# Fitting an antibody to the charged helices of SAR1071

How do you hold a surface that water already suits so well? This site on SAR1071, a UPF0223 protein from Staphylococcus aureus, is largely helical and crowded with lysines and glutamates. Covering those charges costs hydration, which a binder has to repay through complementary chemistry and shape.

Target sequence: MEYEYPIDLDWSNEEMILVINFFNHVEKYYESGVTAGDFMDAYKRFKEIVPAKAEEKQIFNTFEKSSGYNSYKAVQDVKTHSEEQRVTAKK

Starting antibody Fv: VH: EVQLVQSGAEVKKPGESLKISCKGSGYSFSKAWFGWVRQMPGKGLEWMGIININTSRARYSPSFQGQVTISADKSITTAYLQWSSLKASDTAMYYCARGWFDENIHLKFLWGQGTLVTVSS VL: DIVMTQTPLSSPVTLGQPASISCRSSQSLLDGLGNSTLSWLQQRPGQPPRLLIYEASNRDSGVPDRFSGSGAGTDFTLKISRVEAEDVGVYYCMQLYSLPFTFGGGTKVEIK

Modelled complex:
């Protein structure tokens, strides 16, 4: 299922793709599971585009309003796993 | 090994223009931000602004908005700080800082050596 | 803008004794992951700033274990358990929660 993604018109096309890719990994975490290493790599790329925590919070909130997915919970859970592990949202 | 090298000290007169640089080396990739920090003689640190080197998108502290121009050239991993018309009150040490995320997604910093700008009539 | 208030302005300390530096932010620096986005910097005389502590309590690589950071939200402390001669300098807190990033006014640590 596709969700409306938060976008910033100041981002280049490459930056938008990387941000959307991170949220695709959040979707996979909730829907089917992700490899922890792939997820954390996507998050790192997102952080390089959005380094300030206040902006990250606004973007994650926007995505949660449209998708129902909590990106902070996903990051917190995946960080506790080794990079080769497959991780899926817990109930 | 990641390094930041800033351009050399400058002695200028009021009204002159100036562009100083901060070049990153030893870092092979990664889109990162560069920040500029002013330290006036005997004073503390003041954040001037930040630039995303990939997009050249700069965002300024309100005190510095319209006072300086921050720019970048991503092909040589270099950030710039520029004045169109220097004032004596611009006399200060100027540091660049580069932020990146380590393997645990912690924000780390690297500071340049500083560029002393002296503006006197 | 987030205002960072540092105390004391000057901390003269007898060699080998502890030092404690306080930093207060005008609003919470707590992010959605439970981390506080506060860094401590050291600036030795004639040198550029150096990162000591990131995210309130984590020592940067190569920082001696006599330096420790604590606190969360709005109130933060940097402690030096036993001050050595090389610790002379000015210490700054810096918030990385919201643009523009901002610094405390600095605390000068010196040997008396």
């Amino acid at each position: 299922m596709e969700y409306e993604y938060p976008i910033d018109l100041d981002w280049s096309n490459e930056e938008m793709i990387l941000v959307i890719n991170f949220f695709n990994h959040v979707e996979k975490y909730y829907e089917s599971g992700v490899t922890a290493g792939d997820f954390m790599d996507a998050y790192k790329r997102f952080k390089e585009i959005v380094p300030a925590k206040a902006e990250e919070k606004q973007i994650f909130n926007t995505f949660e309003k449209s998708s129902g997915y909590n990106s902070y919970k996903a990051v917190q859970d995946v960080k506790t796993h080794s990079e080769e592990q497959r991780v899926t949202a817990k109930k | 090994e990641v390094q930041l090298v800033q351009s050399g000290a400058e002695v200028k007169k009021p009204g002159e223009s100036l562009k100083i640089s901060c070049k990153g080396s030893g870092y092979s990739f990664s889109k990162a931000w560069f920040g500029w920090v002013r330290q006036m003689p005997g004073k503390g640190l003041e954040w001037m602004g930040i630039i995303n080197i990939n997009t050249s998108r700069a965002r300024y502290s309100p005190s510095f908005q319209g006072q300086v121009t921050i720019s970048a050239d991503k092909s040589i991993t270099t950030a710039y700080l520029q004045w169109s018309s220097l004032k004596a009150s611009d006399t200060a040490m100027y540091y660049c800082a580069r932020g990146w995320f380590d393997e645990n997604i912690h924000l780390k910093f690297l500071w340049g050596q500083g560029t002393l700008v002296t503006v006197s009539s | 803008d987030i205002v960072m208030t540092q105390t004391p302005l000057s901390s003269p300390v007898t060699l080998g004794q502890p030092a404690s530096i306080s930093c207060r932010s005008s609003q919470s620096l707590l992010d959605g992951l439970g981390n506080s986005t506060l860094s401590w910097l050291q600036q030795r005389p004639g040198q550029p700033p150096r990162l000591l502590i990131y995210e309130a309590s984590n020592r940067d690589s190569g920082v001696p274990d006599r330096f420790s950071g604590s606190g969360a939200g709005t109130d933060f402390t940097l402690k030096i358990s036993r001050v050595e001669a090389e610790d002379v300098g000015v210490y700054y807190c810096m918030q990385l929660y919201s643009l523009p990033f901002t610094f405390g006014g600095g605390t000068k640590v010196e040997i008396k």

Each mutant in this ranked series is built on the running best and compared with it. All structures and binding effects come from assessing computer-modelled interfaces, not from measurements. Antibody residues carry a VH or VL label and are numbered sequentially along each chain; unlabelled residues belong to the target.

## The light-chain loops around Lys53 and Tyr72

Could VL G32M with VL Y97K cost the binder some of its grip? Prediction: yes, the grip loosens.

In the starting design, VL Tyr97 lies against Lys53 and Ala54 and pairs its backbone with theirs, while VL Gly32 grazes Tyr72. The mutant cannot be placed reliably, so its contacts are unknown. A new lysine beside Lys53 may be unwelcome, but either swap could be responsible.

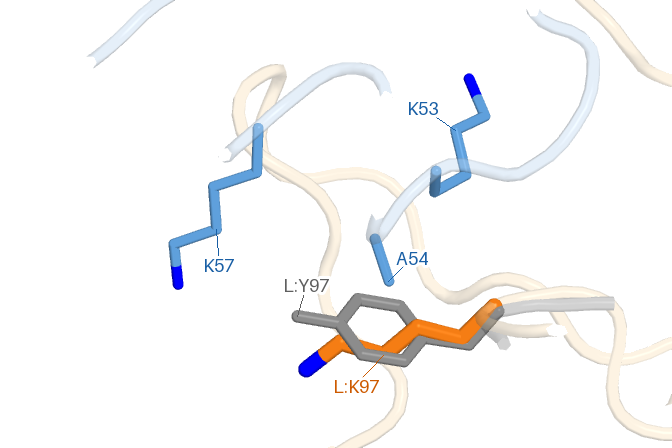
VL Y97K, overlaid on the earlier design's pose, with the old side chain gray, the new one orange and target Lys53, Ala54 and Lys57 blue. In every panel, a dashed line is a polar contact in that particular model; the text goes by what most predictions agree on, which may be fewer bonds.

Does VH F29W with VL L96I weaken binding? Prediction: no, binding looks about the same.

Neither aromatic at VH 29 makes a lasting contact here, and both isomers at VL 96 only brush Ala52 and Lys53. VL Phe101 loses its contact with Ala52 at no evident cost. The starting design remains the running best.

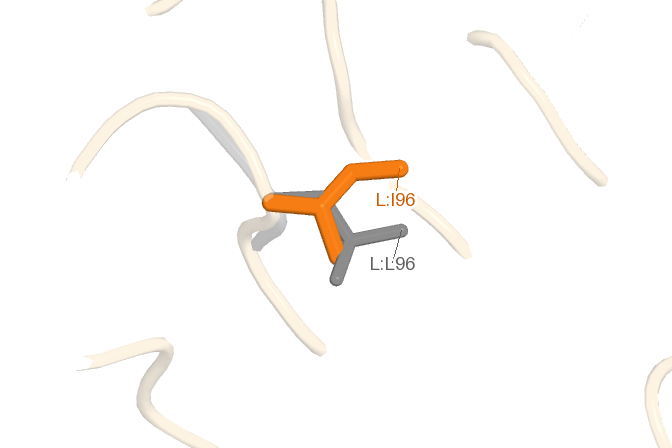
VL L96I, with no target residue near enough to draw.

Does VL L33F weaken the interaction with the target? Prediction: no, the interaction tightens.

In CDR-L1, VL Leu33 rests on Tyr72 and Val75. Phenylalanine keeps those partners and reaches Tyr43 and Gln76 too, suggesting that a broad, flat ring covers this less charged patch better. Elsewhere, VH Lys31 meets Glu48 and VH Arg57 leaves Asp10. The swap is carried forward.

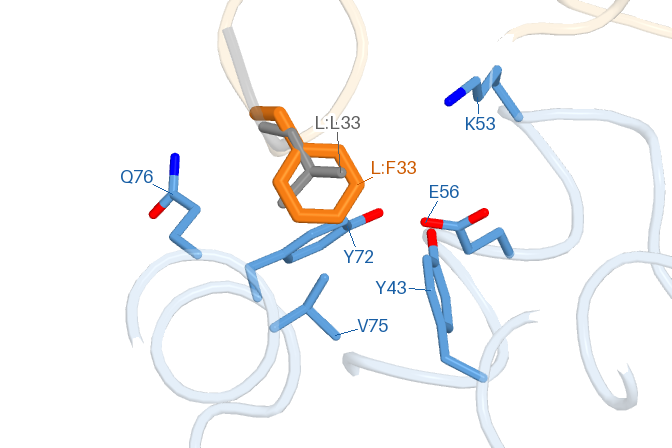
VL L33F among target Tyr43, Tyr72, Val75 and Gln76.

Would VL T37G be a step backward? Prediction: no, a step forward.

VL Thr37, also in CDR-L1, leans on Lys53, which glycine hardly reaches. But VL Glu55 now forms a salt bridge with that lysine, and VH Arg57 returns to Asp10. Removing the side chain may make room for the charge pair, apparently outweighing a new close approach between negatively charged VL Asp31 and Glu56. The glycine stays.

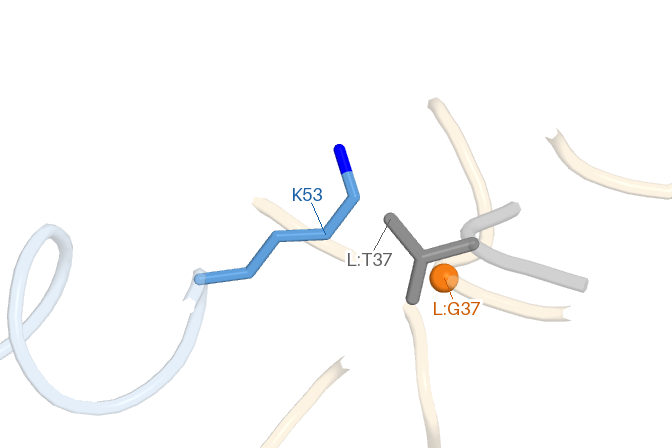
VL T37G beside target Lys53.

## Along the stretch from Lys44 to Ala54

What happens to binding if we go with VH F101H and VL D31Q? Prediction: it gets much weaker.

In CDR-H3, histidine keeps the phenylalanine's contacts with Lys47 and Pro51 but loses a backbone hydrogen bond to Lys44. Neutral VL Gln31 still touches Lys53 without the aspartate's salt bridge. The VL Glu55 bridge also goes, as does the contact between VL Phe33 and Tyr43. Leaving Lys53 unpaired is a plausible cause, though neither swap is tested alone.

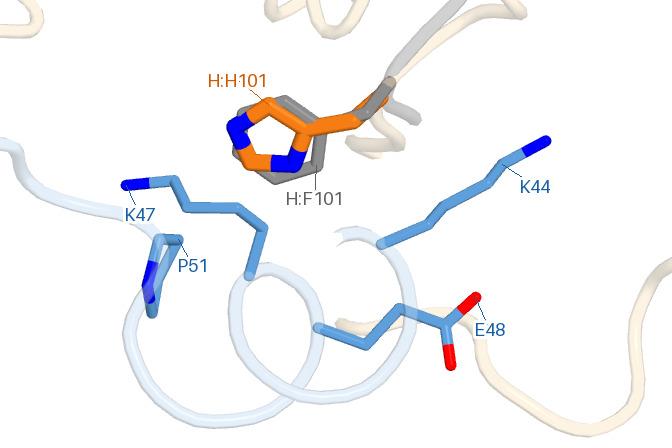
VH F101H with target Lys44, Lys47, Glu48 and Pro51.

Could VH A32P with VL S98A loosen the binder's hold? Prediction: no, the hold tightens.

VH Ala32 has no consistent partner, whereas proline settles against Glu48, as does neighbouring VH Trp33. Proline restricts the backbone and may steady CDR-H1, although VH Phe101 gives up its hydrogen bond to Lys44. VL 98 skims Ala52 and Ala54 as either serine or alanine. The credit cannot be divided, and both swaps join the running best.

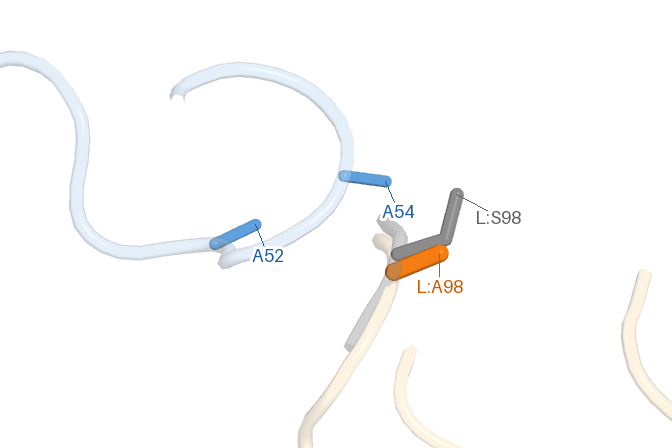
VL S98A near target Ala52 and Ala54.

Does VL D31R with VL L99I weaken binding? Prediction: yes, severely.

Arginine puts a positive charge where VL Asp31 pairs with Lys53, and isoleucine reshapes the side chain resting on Ala52. No trustworthy bound arrangement emerges, so charge repulsion is only an inference from the old contacts.

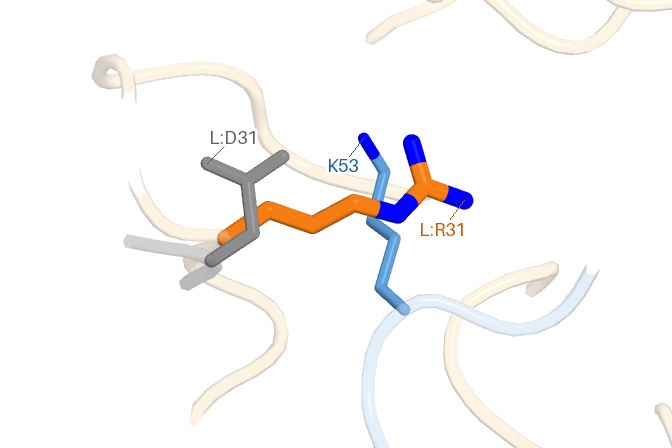
VL D31R, overlaid on the earlier design's pose, beside target Lys53.

## CDR-L1 and the heavy-chain contacts

Does VL D31Y with VL F33Y weaken the interaction? Prediction: yes, by a large margin.

VL Tyr31 spreads over Lys53, Glu56, Lys57 and Tyr72 and hydrogen-bonds to Glu56, but cannot supply the aspartate's salt bridge. VL Tyr33 retains Gln76 while losing Tyr43, Tyr72 and Val75. Its hydroxyl may fit poorly, or the other new ring may displace it. The added contacts do not appear to repay the lost ones.

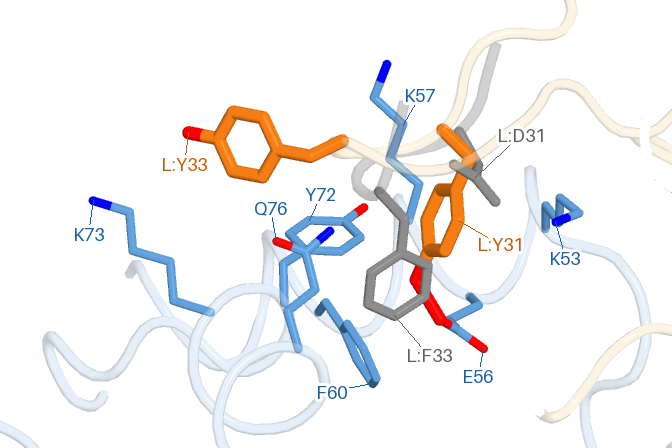
VL F33Y and VL D31Y with target Lys53, Glu56, Lys57, Tyr72 and Gln76.

Would VH N52R with VL G37S set this binder back? Prediction: yes, binding worsens.

In CDR-H2, arginine preserves the asparagine's hydrogen bond to the Glu48 backbone, adds salt bridges to Glu15 and Glu48, and touches Ile49. VL Ser37, like glycine, scarcely meets Lys53. VH Arg57 loses a hydrogen bond to the Asp10 backbone, but the contacts do not readily explain the decline.

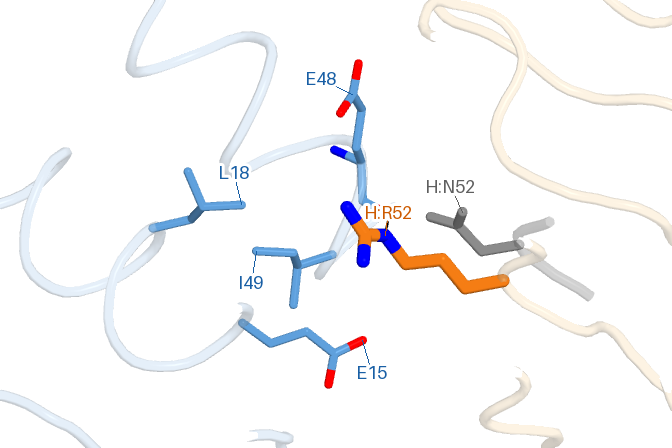
VH N52R with target Glu15, Leu18, Glu48 and Ile49.

What happens with VL G32L and VL F33L? Prediction: binding gets far weaker.

VL Leu32 presses on Tyr72, which glycine only grazes, but VL Leu33 keeps just Gln76 from the ring's patch. VH Asn104 also loses its backbone hydrogen bond to Lys79. This fits the earlier advantage of phenylalanine over leucine, and bulk next door may add to the damage.

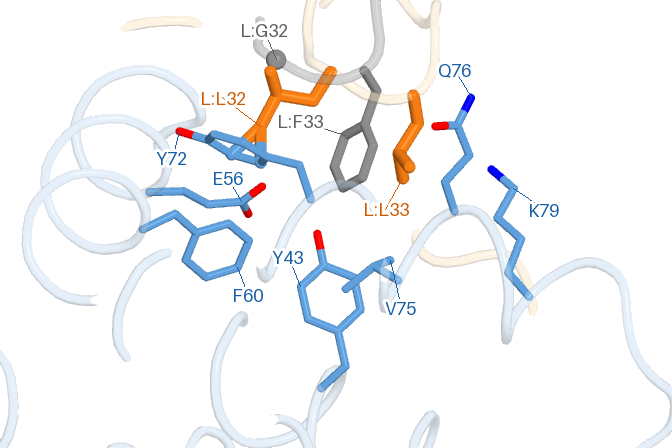
VL F33L and VL G32L with target Tyr43, Tyr72, Val75 and Gln76.

Could VH I105M with VL F33I cost some grip? Prediction: yes, the grip loosens.

Methionine extends the VH 105 contact from Tyr43 to Lys44 and Lys47. VL Ile33, however, holds Tyr72 and Gln76 while letting go of Tyr43 and Val75. An aliphatic side chain again seems a poor substitute for the ring, though methionine may share the blame.

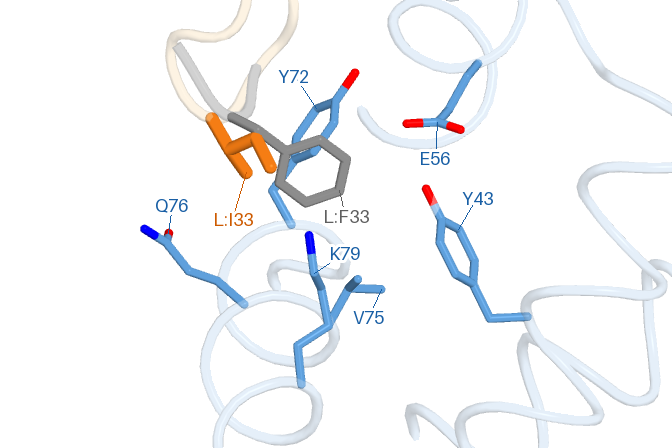
VL F33I facing target Tyr43, Tyr72, Val75 and Gln76.

## The heavy-chain loops around Glu48 and Tyr43

Does VH S30R with VL D31E weaken binding? Prediction: yes, greatly.

Unlike serine, VH Arg30 engages the target, bridging to Glu48 but also lying against positively charged Arg45. VL Glu31 keeps the aspartate's charge yet loses Lys53 and merely brushes Lys57, which suggests that length matters too. Among other shifts, VH Arg57 trades its Glu15 bridge for Asp8, and VH Asn104 loses Lys79.

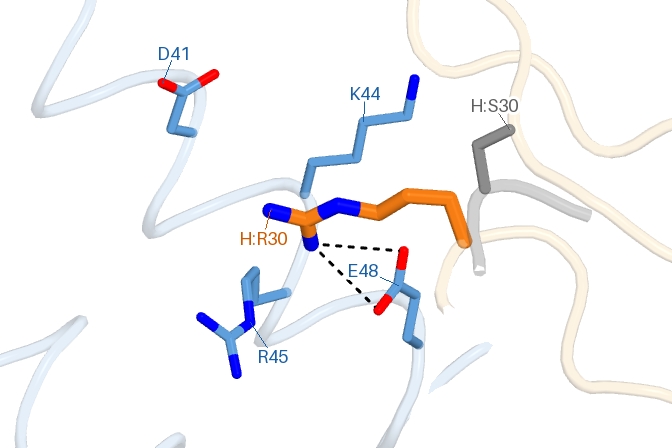
VH S30R with target Asp41, Lys44, Arg45 and Glu48.

Does VH F29Y with VL G32A weaken the interaction? Prediction: yes, it does.

In the running best, VH Phe29 now rests against Arg45. Tyrosine gives that up for a faint contact with Glu48, while VL Ala32 sits more firmly on Tyr72 than glycine does. The cost could lie in the lost Arg45 contact or in the loss of glycine's backbone freedom.

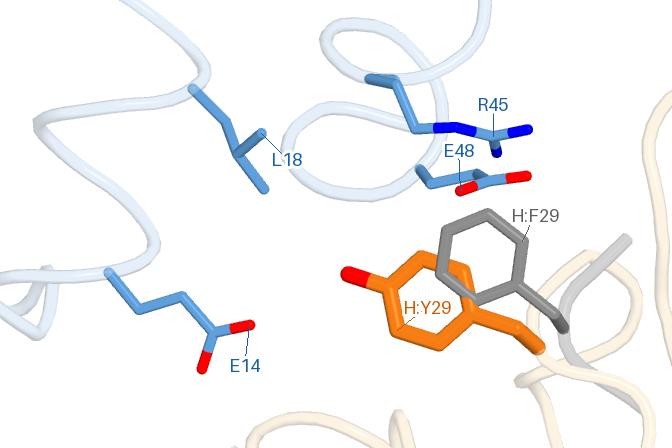
VH F29Y with target Glu14, Leu18, Arg45 and Glu48.

Would VH W33L with VH I105V be a step backward? Prediction: no, a step forward.

VH Trp33 covers Lys47, Glu48 and Pro51, whereas leucine only skims the latter two. VH Val105 keeps Tyr43 and adds Lys47. Meanwhile VH Phe101 gains Glu48, and VH Arg57 moves its hydrogen bond from the backbone of Asp10 to that of Ile49. Smaller side chains may let their neighbours seat better. Both swaps are kept.

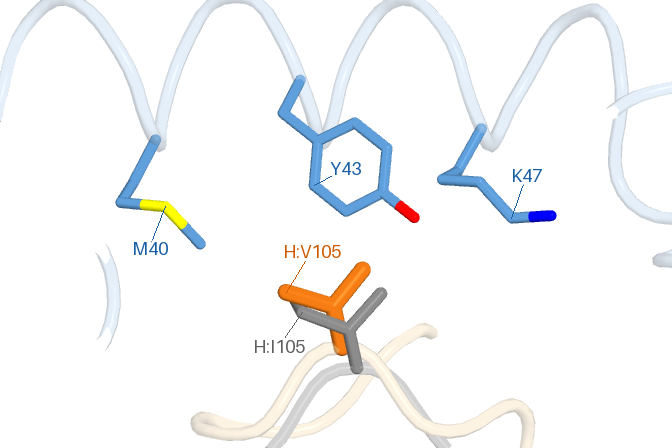
VH I105V with target Met40, Tyr43 and Lys47.

What happens if we go with VH N104D and VH V105F? Prediction: very little; binding is roughly unchanged.

VH 104 bonds to Lys79 through the backbone, and that link survives the swap. VH Phe105 keeps Tyr43 and exchanges Lys47 for Met40 and Lys44, apparently an even trade. VL Asp31 also moves clear of Glu56, without a net gain. Neither swap is kept.

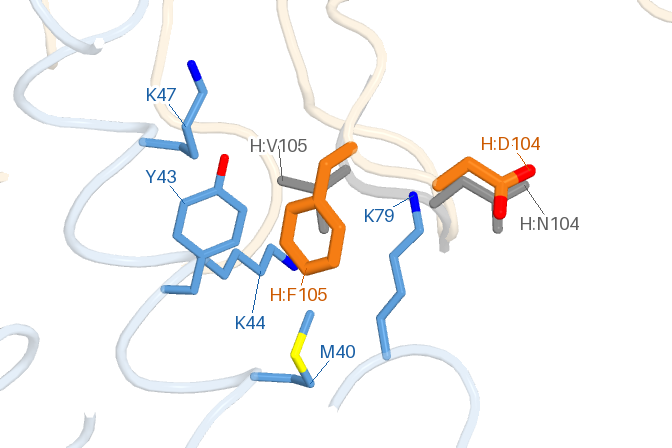
VH V105F and VH N104D with target Met40, Tyr43, Lys44, Lys47 and Lys79.

Could VH P32Y with VH L33Y cost the binder some grip? Prediction: yes, the grip slackens.

VH Tyr33 engages Glu48 and Pro51 more fully than leucine and hydrogen-bonds to the Glu48 backbone. But VH Tyr32 loses the proline's contact with Glu48, VH Phe101 also leaves that residue, and VH Arg57 releases Ile49. Despite new contacts from VH Lys31 and VL Leu30, the large rings may unsettle the surrounding fit.

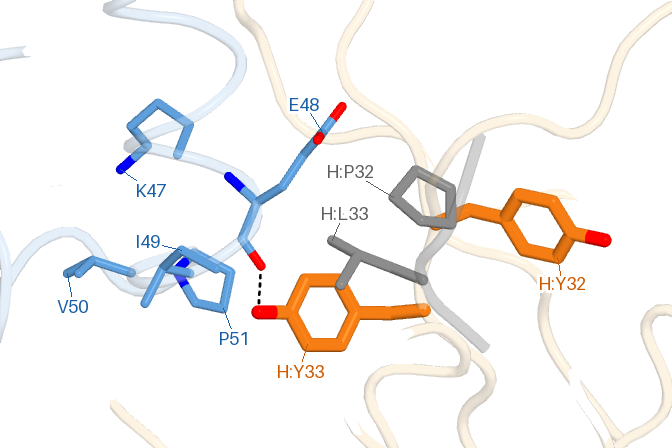
VH L33Y and VH P32Y with target Lys47, Glu48, Ile49 and Pro51.

Does VH F101Q with VL L96F weaken binding? Prediction: yes, it does.

VH Gln101 touches Lys44 and Lys47 and forms hydrogen bonds with both, but abandons the phenylalanine's contacts with Glu48 and Pro51. VL Phe96 stays marginal, like leucine, near Ala52 and Lys53, and now also grazes Pro51. Polar bonds, which compete with water, may not replace the ring's packing.

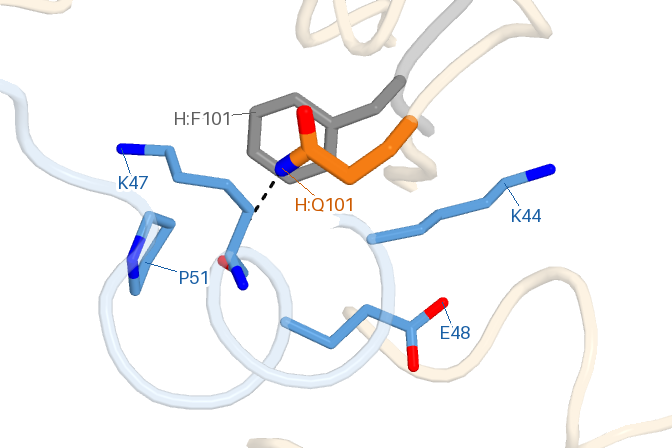
VH F101Q with target Lys44, Lys47, Glu48 and Pro51.

## The whole interface

The best design overall carries VH A32P, W33L and I105V with VL L33F, T37G and S98A. Its predicted binding is far better than the starting design's, and its interface is modelled with confidence.

Final antibody Fv: VH: EVQLVQSGAEVKKPGESLKISCKGSGYSFSKPLFGWVRQMPGKGLEWMGIININTSRARYSPSFQGQVTISADKSITTAYLQWSSLKASDTAMYYCARGWFDENVHLKFLWGQGTLVTVSS VL: DIVMTQTPLSSPVTLGQPASISCRSSQSLLDGFGNSGLSWLQQRPGQPPRLLIYEASNRDSGVPDRFSGSGAGTDFTLKISRVEAEDVGVYYCMQLYALPFTFGGGTKVEIK

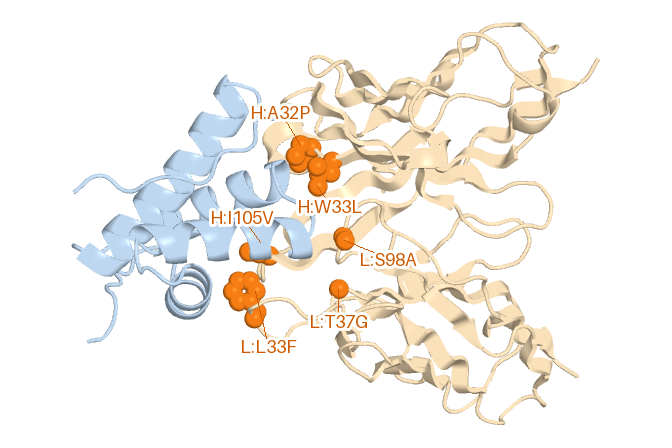
The final complex, with the target pale blue, the binder pale orange and side chains that differ from the start as orange spheres.

What does this target want? On the light chain, the predictions favor phenylalanine at VL 33 against Tyr43, Tyr72, Val75 and Gln76, and glycine at VL 37 beside Lys53. Only these preferences rest on single swaps. Paired swaps point to a short acid at VL 31, which joins VL Glu55 in holding Lys53, and to keeping VL Gly32 and VL Tyr97.

On the heavy chain, they favor VH Pro32 against Glu48, a modest leucine at VH 33, and VH Phe101 across Lys47, Glu48 and Pro51. VH 105 appears to accept hydrophobic side chains of different sizes against Tyr43. Polar contacts complete the modelled interface: VH Asn52 with Glu48, VH Thr55 and VH Arg57 with Glu15, VH Arg59 with target Glu55, and VH Asn104 with Lys79.

The predictions argue against neutralizing, reversing or lengthening the acid at VL 31, replacing the ring at VL 33, or crowding VH 32 and VH 33 with tyrosines. Extra salt bridges and hydrogen bonds are no guarantee of better predicted binding, especially when they come at the expense of Lys53 or the Tyr72 patch.